Engineer: The target is a DUF930 domain-containing protein from Escherichia, possibly just one domain: MRNGVFRISKYLVVITAISCMYTGFAFATNVTLNSVQVKHLNSVINREVKGKNDRNFVNNNWTEAQRVAEFICRPLAIKELQKQYPDVDKVIFDQGKHNMQRLLSPALLTGNGQYRRGISWTPFHFECQLSVKTGEATGFRLTRNRALTMAPGPVILSEGANQ

The starting binder is a nanobody: ELQLVESGGGLVQAGGSLTVSCAASGRTSRIKAQGWSRQAPGKERELVAGITRSGILVYADSVKGRFTISRDNAKNTLYLQMNSLKPEDTAMYYCAAIFQLKLKNGGSISLLYWGQGTQVTVSG

The predicted pose of the binder on its target:
Amino acid sequence: MRNGVFRISKYLVVITAISCMYTGFAFATNVTLNSVQVKHLNSVINREVKGKNDRNFVNNNWTEAQRVAEFICRPLAIKELQKQYPDVDKVIFDQGKHNMQRLLSPALLTGNGQYRRGISWTPFHFECQLSVKTGEATGFRLTRNRALTMAPGPVILSEGANQ
Amino acid sequence: ELQLVESGGGLVQAGGSLTVSCAASGRTSRIKAQGWSRQAPGKERELVAGITRSGILVYADSVKGRFTISRDNAKNTLYLQMNSLKPEDTAMYYCAAIFQLKLKNGGSISLLYWGQGTQVTVSG
């Protein structure tokens, strides 16, 4: 009886832990692009990324949200920001654990970034609207502006990027 | 994925010294530039020091002569040696890196990666 109860408890703990992991990961995997969007995204990556190793890195190491942000949303981001601030010349999206892009639905991506005007960088939170029919970005807007800051990006970029 | 992990923060008395470290893992060969920023409570994040792939160094005026940025390429680790610490240096210190992805058209995508930060507290 004691060994049977102990063995049942051991399996129950393992099963519970696996179920919790699946539940958490299932939520993350359930917000994905449809096949049209995926085909378009993959064609853009294959067309635009220079080397096979870099394409493999992107495909194997970036989340779907990261790929959409950088290859689908980013080109529209600079165009839309320039309508409001014509002197915007760079847009960089923030990466890392606290700044991940998120697909909220197949039609909506959110994230964080910074835009440059002259030597000044401004952090922002953004929404990127996506077409489920074509896989293109159809809208990009700031949802929050912050006061100008001297983040490492502006100095590092201005000192090292000009070659 | 590129990941940045800071360490070495702590409590130190004014006039003391401390070194913070930033270990980079993942595709580190694409790092174009790295640096340290800091943010005190209620203040904006500010650049402290930066280093480019080519070795160009940048320091904020408030830390020149006291702080030294360096890089160990074999360990993929960035350092900030902080000497003559003042209470005003109290902040969360963040490692940052510019990652570059080359495009076929000759351009590139630049991405700004941040670590989670390490706290430095300088008591008076």
């Amino acid at each position: 009886m004691r060994n049977g109860v102990f063995r049942i408890s051991k399996y129950l703990v393992v099963i519970t832990a696996i179920s919790c992991m699946y539940t958490g990961f299932a939520f993350a995997t359930n917000v994905t692009l449809n096949s049209v969007q995926v085909k378009h995204l993959n064609s853009v990556i294959n067309r635009e990324v220079k080397g096979k190793n870099d394409r493999n890195f992107v495909n194997n190491n970036w989340t779907e949200a990261q790929r959409v942000a950088e290859f689908i949303c980013r080109p529209l981001a600079i165009k839309e920001l320039q309508k409001q601030y014509p002197d915007v010349d760079k847009v960089i999206f923030d990466q890392g654990k606290h700044n991940m892009q998120r697909l909220l639905s197949p039609a909506l991506l959110t994230g964080n970034g910074q835009y440059r005007r002259g030597i000044s960088w401004t952090p922002f939170h953004f929404e990127c609207q996506l077409s489920v029919k074509t896989g293109e970005a159809t809208g990009f807007r700031l949802t929050r502006n912050r006061a100008l800051t001297m983040a490492p990006g502006p100095v590092i970029l201005s000192e090292g990027a000009n070659q | 994925e590129l990941q940045l992990v800071e360490s070495g923060g702590g409590l130190v008395q004014a006039g003391g010294s401390l070194t913070v470290s930033c270990a980079a893992s993942g595709r580190t060969s694409r790092i174009k530039a790295q640096g340290w920023s800091r943010q005190a409570p209620g203040k904006e994040r500010e650049l402290v020091a930066g280093i480019t792939r080519s070795g160009i160094l940048v320091y904020a005026d408030s830390v020149k002569g006291r702080f030294t940025i360096s890089r160990d390429n074999a360990k993929n680790t960035l350092y900030l040696q902080m000497n003559s610490l003042k209470p005003e240096d109290t902040a969360m210190y963040y490692c940052a890196a510019i990652f570059q992805l080359k495009l076929k058209n000759g351009g590139s995508i630049s991405l700004l990666y941040w670590g989670q930060g390490t706290q430095v507290t300088v008591s008076g």

How does it sit?

Analyst: Every structure and binding effect here is computed, not observed. Numbering runs sequentially along each chain. In the binder's CDR3, K102 and K104 pair backbones with target K50 and E48, while L112 and framework W114 pair with the target strand spanning F93 to Q95. Between them, binder F99, L101, I109 and L111 cover a patch including target F57, V58, W62 and F71. In CDR1, R27 and R30 form salt bridges to target D54.

Engineer: Binder L103 rests on target E48, and I109 on target F71 and R74. What is your verdict on L103→Q with I109→D?

Analyst: Very unfavourable; predicted binding drops sharply. No reliable pose emerges, so I can only suspect that losing hydrophobic side chains is costly.

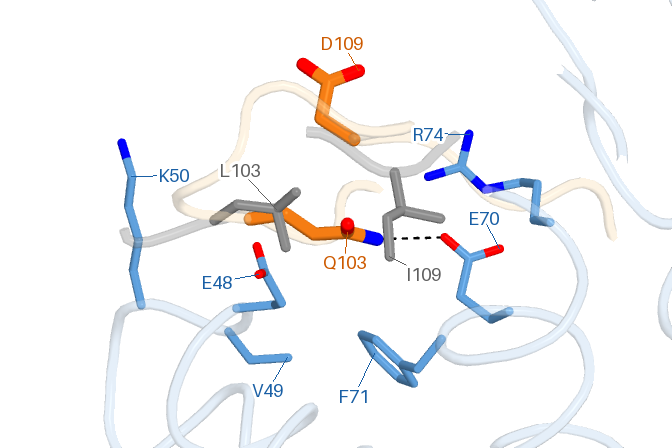
L103→Q and I109→D near target E48, F71 and R74, with old side chains gray, new ones orange and target residues blue. Only one of the repeated predictions is pictured each time, with dashes for its possible hydrogen bonds; the text goes by what most predictions agree on, which may be fewer bonds.

Engineer: Binder S110 touches target I92, and Y113 lies against target Q95. Would S110→A with Y113→R loosen the hold?

Analyst: Yes, greatly, in the prediction. Alanine has no stable contact, and arginine only grazes target N61. The binder shifts and its L112 loses the backbone bond to target Q95, suggesting disturbed strand pairing.

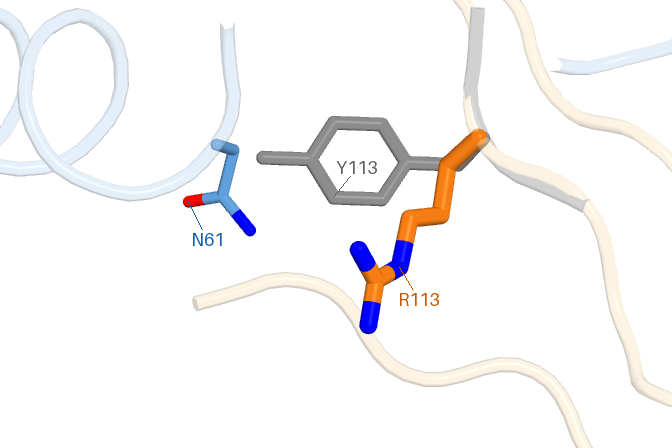
Y113→R near target N61, with the old binder overlaid on the new pose.

Engineer: Does binding survive L103→P with Y113→K, replacing the side chains on target E48 and Q95?

Analyst: No, it is predicted to weaken severely. There is no dependable pose to explain why, though proline could distort the loop's backbone.

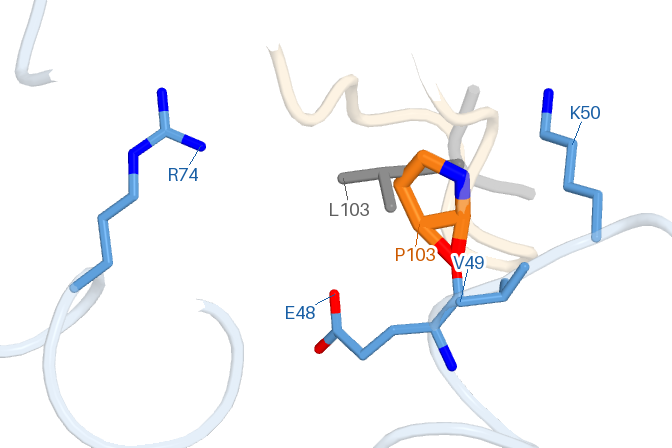
L103→P near target E48, V49 and K50.

Engineer: Do I109→Q and Y113→E, at the contacts with target F71, R74 and Q95, damage the interface?

Analyst: Yes, predicted binding suffers. In a shifted pose, glutamine hydrogen-bonds to target E70 and R74 but leaves F71, and glutamate bonds to the backbone of target G96 and K97. These bonds apparently cannot replace the lost packing.

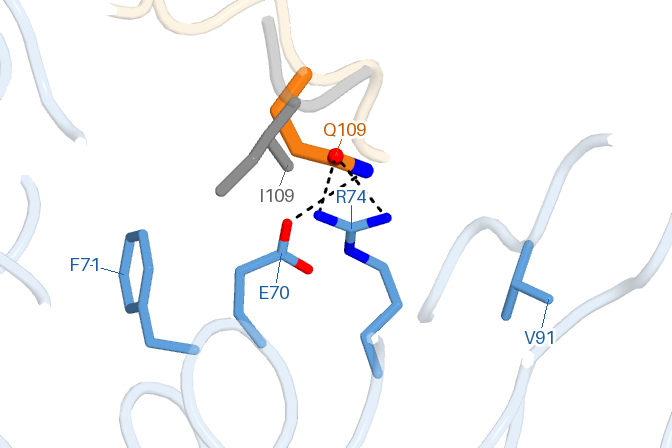
I109→Q near target E70, F71 and R74.

Engineer: In CDR3, I98 touches target L157 and F99 touches target F57. How do you judge I98→L with F99→W?

Analyst: Favourably; predicted binding rises, making this the current lead. Leucine meets target E159, tryptophan stays on F57, and binder W114 gains a hydrogen bond to target D94. The larger ring may suit the aromatic patch, but neither swap is isolated.

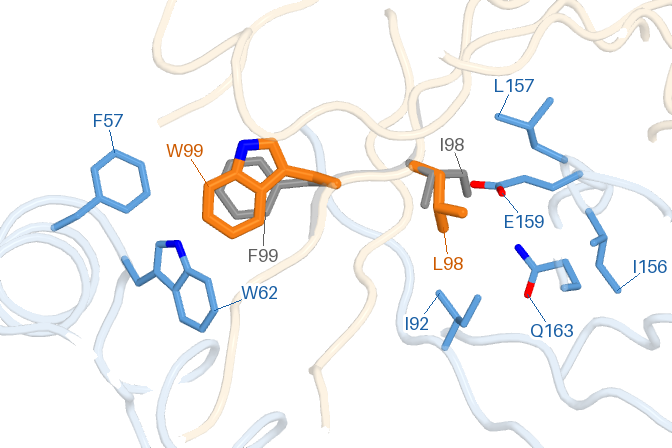
I98→L and F99→W near target F57, W62, L157 and E159.

Engineer: Binder T52 in CDR2 grazes target N162, while K104 lies along target R47 to K50 and bonds to N46's backbone. Would T52→K with K104→D loosen the hold?

Analyst: Yes, the modelled hold loosens. The new lysine only brushes target S158 and E159. Aspartate keeps the target E48 backbone bond and K50 contact but loses the rest, perhaps for lack of reach. Binder K102 also loses its backbone pairing.

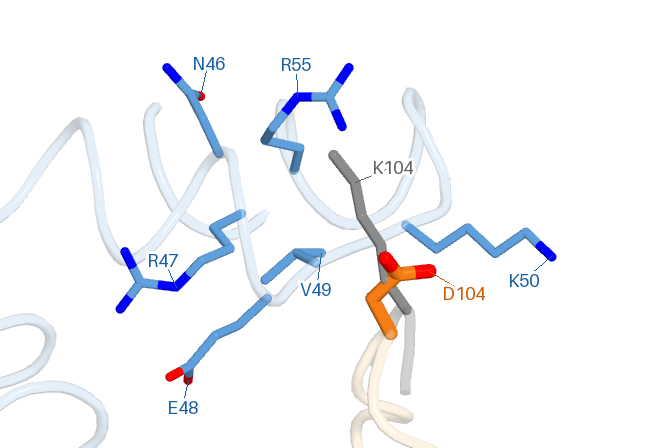
K104→D beside target N46 to K50.

Engineer: Binder G50 in CDR2 has no stable contact, while L101 nestles among target V49, D54, V58 and F71. Does binding survive G50→R with L101→F intact?

Analyst: No, it is predicted to weaken. Arginine reaches target I156, but phenylalanine loses F71 and binder K102 loses its backbone pairing. The ring may fit this hollow poorly.

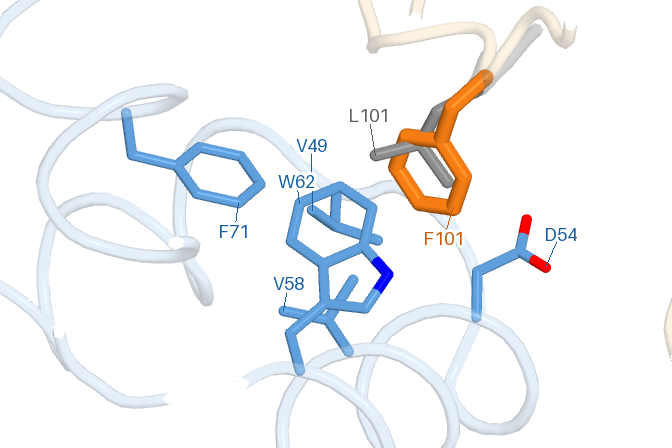
L101→F among target V49, D54, V58 and F71.

Engineer: Binder I109 now meets target E70, F71 and R74, and Y113 still covers target Q95. Is I109→L with Y113→A damaging?

Analyst: Yes, computed binding suffers. Leucine retains target F71 and R74, but alanine hardly reaches Q95, and binder L112 loses its backbone bond to target F93. The tyrosine may help seat that strand.

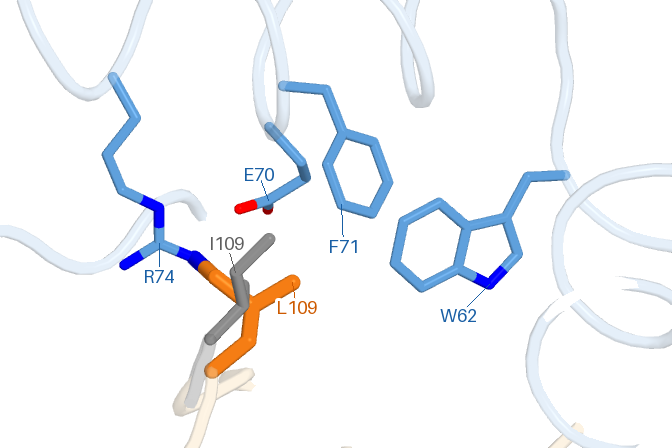
I109→L near target E70, F71 and R74.

Engineer: In CDR1, R30 bridges to target D54 and Q34 skims target L157. Your verdict on R30→S with Q34→E?

Analyst: Neutral; predicted binding is about flat, so the current lead stays. Serine makes no lasting contact and glutamate skims target V155. That salt bridge seems dispensable.

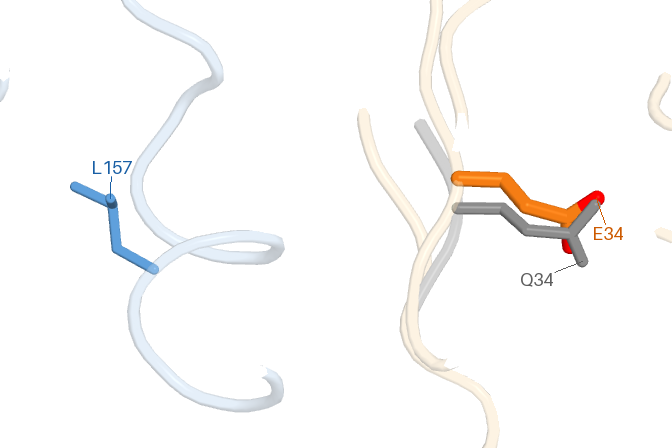
Q34→E near target L157.

Engineer: Binder Q34 and A97 both brush target L157. Would Q34→Y with A97→I loosen the hold?

Analyst: No, the predicted hold is much the same, and neither is kept. The pose shifts and neither side chain finds a steady partner, so the added bulk seems to go unused.

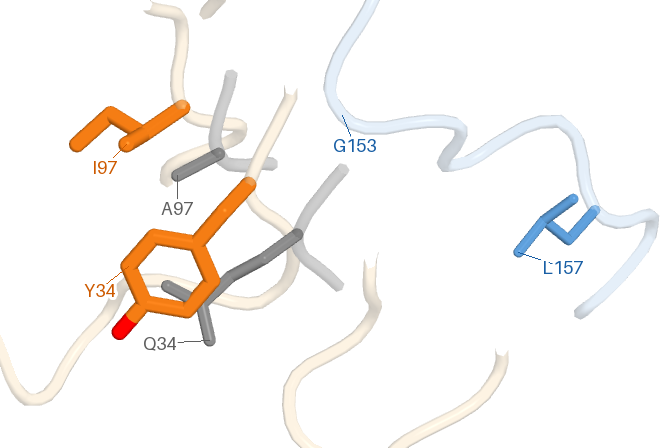
Q34→Y and A97→I near target G153 and L157.

Engineer: Binder L98 touches target E159, and L101 fills the hollow by target V58 and F71. Does binding withstand L98→R with L101→K?

Analyst: No, predicted binding falls steeply. Arginine makes only glancing contacts. In a shifted pose, lysine leaves the hydrophobic residues and bridges to target D54, while binder R27 and R30 lose their bridges. It may be competing for their partner.

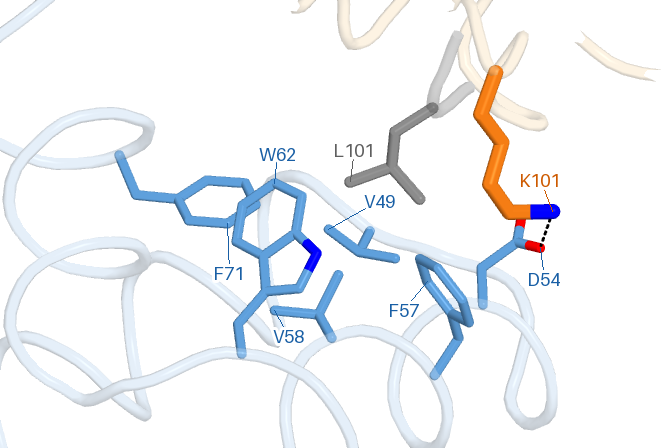
L101→K near target D54, V58 and F71.

Engineer: Binder Q34 grazes target L157, and binder V58 in CDR2 has no regular partner. Does Q34→E with V58→F harm the interface?

Analyst: No, predicted binding holds, and the current lead stays. Glutamate makes no stable contact and phenylalanine only skims target P154 and V155, probably too lightly to matter.

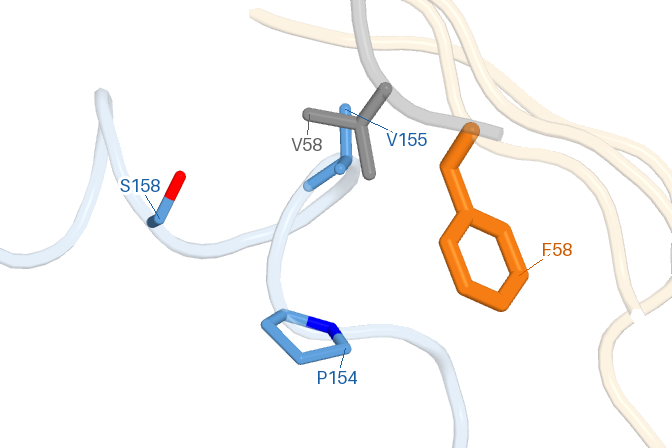
V58→F near target P154, V155 and S158.

Engineer: Binder K32 in CDR1 brushes target E159, and L103 now just skims target E48 to K50. How do you rate K32→H with L103→F?

Analyst: Unfavourably; computed binding goes down. Histidine has no steady partner. Phenylalanine contacts target E48 and F71 while binder I109 loses F71, so the ring may displace a useful neighbour.

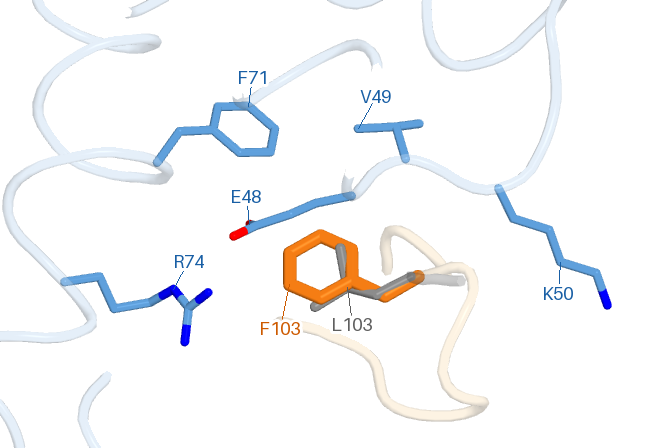
L103→F near target E48 and F71.

Engineer: Binder R27 bridges to target D54 and leans on F57, while binder L111 sits against target W62 and E70. Would R27→L with L111→Y loosen the hold?

Analyst: Yes, the predicted loss is large. Leucine keeps target F57 but cannot form the bridge. Tyrosine meets target Q66 and Q95, the pose shifts, and binder L112 loses its bond to target F93. Lost charge, added bulk or both could be responsible.

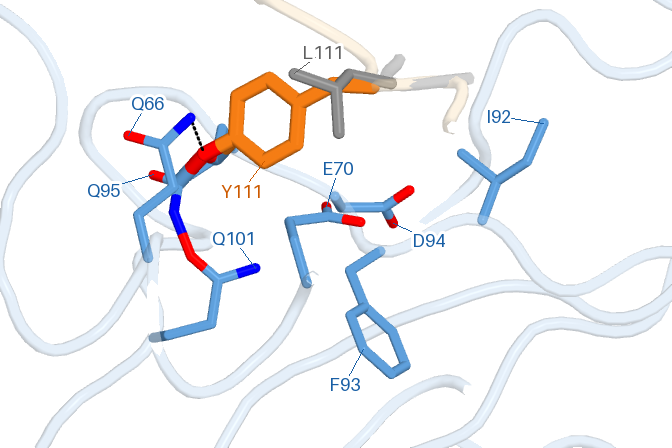
L111→Y near target Q66, E70, F93 and Q95.

Engineer: Binder A33 in CDR1 grazes target L157, and Y113 rests on target Q95. Does A33→L with Y113→V damage the interface?

Analyst: Yes, binding is expected to suffer. Leucine brushes target I156 to S158, and valine still touches Q95. The contacts don't explain the decline.

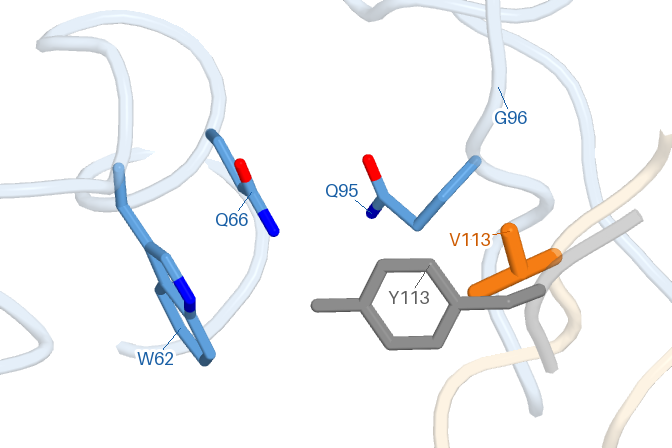
Y113→V near target W62 and Q95.

Engineer: Binder I56 in CDR2 skims target N162, and L111 contacts target W62 and E70. Your verdict on I56→R with L111→T?

Analyst: Favourable; predicted binding goes up, and this variant becomes the current lead. Arginine has no stable contact. Threonine touches target Q95 and hydrogen-bonds to E70 and the F93 backbone, while binder W99 and Y113 engage target W62. A small hydroxyl side chain plausibly suits this polar spot, though the swaps come together.

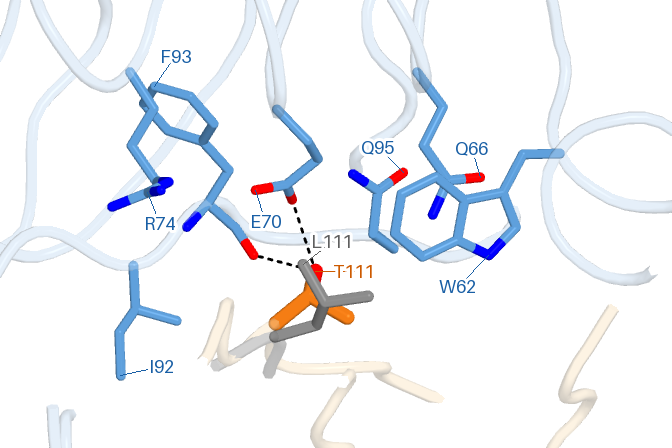
L111→T near target W62, E70, F93 and Q95.

Engineer: Binder R30 bridges to target D54, and I109 touches target E70, F71 and R74. Would R30→N with I109→L loosen the hold?

Analyst: No, the modelled hold tightens, and both are kept. Asparagine hydrogen-bonds to target D54, and leucine keeps isoleucine's partners. Binder E1 and T111 gain hydrogen bonds to target Q66 and Q95 respectively, suggesting better seating. It also hints that the earlier I109→L variant suffers from Y113→A, though the backgrounds differ.

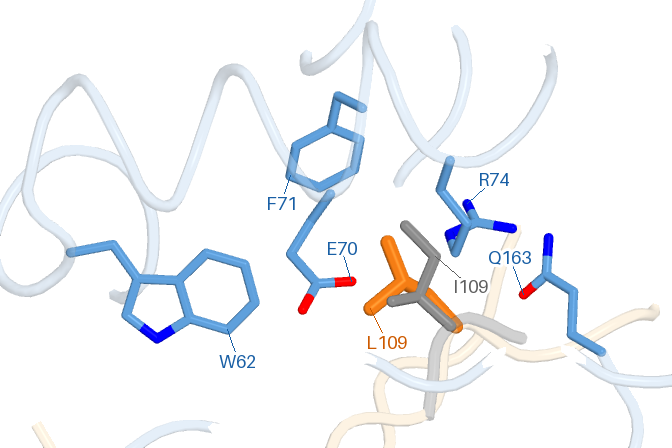
I109→L near target W62, E70, F71 and R74.

Engineer: Which design is best overall?

Analyst: That last variant, predicted to bind far better than the start. It carries R30→N, I56→R, I98→L, F99→W, I109→L and L111→T: ELQLVESGGGLVQAGGSLTVSCAASGRTSNIKAQGWSRQAPGKERELVAGITRSGRLVYADSVKGRFTISRDNAKNTLYLQMNSLKPEDTAMYYCAALWQLKLKNGGSLSTLYWGQGTQVTVSG

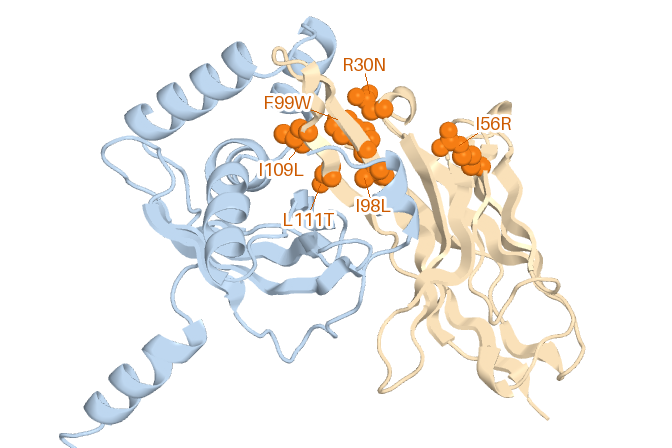
The final complex, with the target pale blue, the binder pale orange and changed side chains as orange spheres.

Engineer: What does this target want from a binder?

Analyst: The predictions favour a CDR3 anchored by backbone pairing to target E48 and K50, and to target F93 and Q95. On the binder, they favour tryptophan at 99 against target F57 and W62, leucine at 101, an aliphatic residue at 109 against target F71, and small, polar threonine at 111 beside target E70. They also favour keeping binder K104's long side chain, Y113's ring and R27's bridge to target D54. Binder position 30 needs no charge, and 34, 58 and 97 tolerate the swaps tried.

Since swaps come in pairs, these preferences are inferences. With that caution, the predictions argue against charge at binder 101, acid at 104, polar residues at 109, aromatic bulk at 101 or 111, and replacing L103 or Y113. New contacts seldom appear to compensate for disturbed backbone pairing.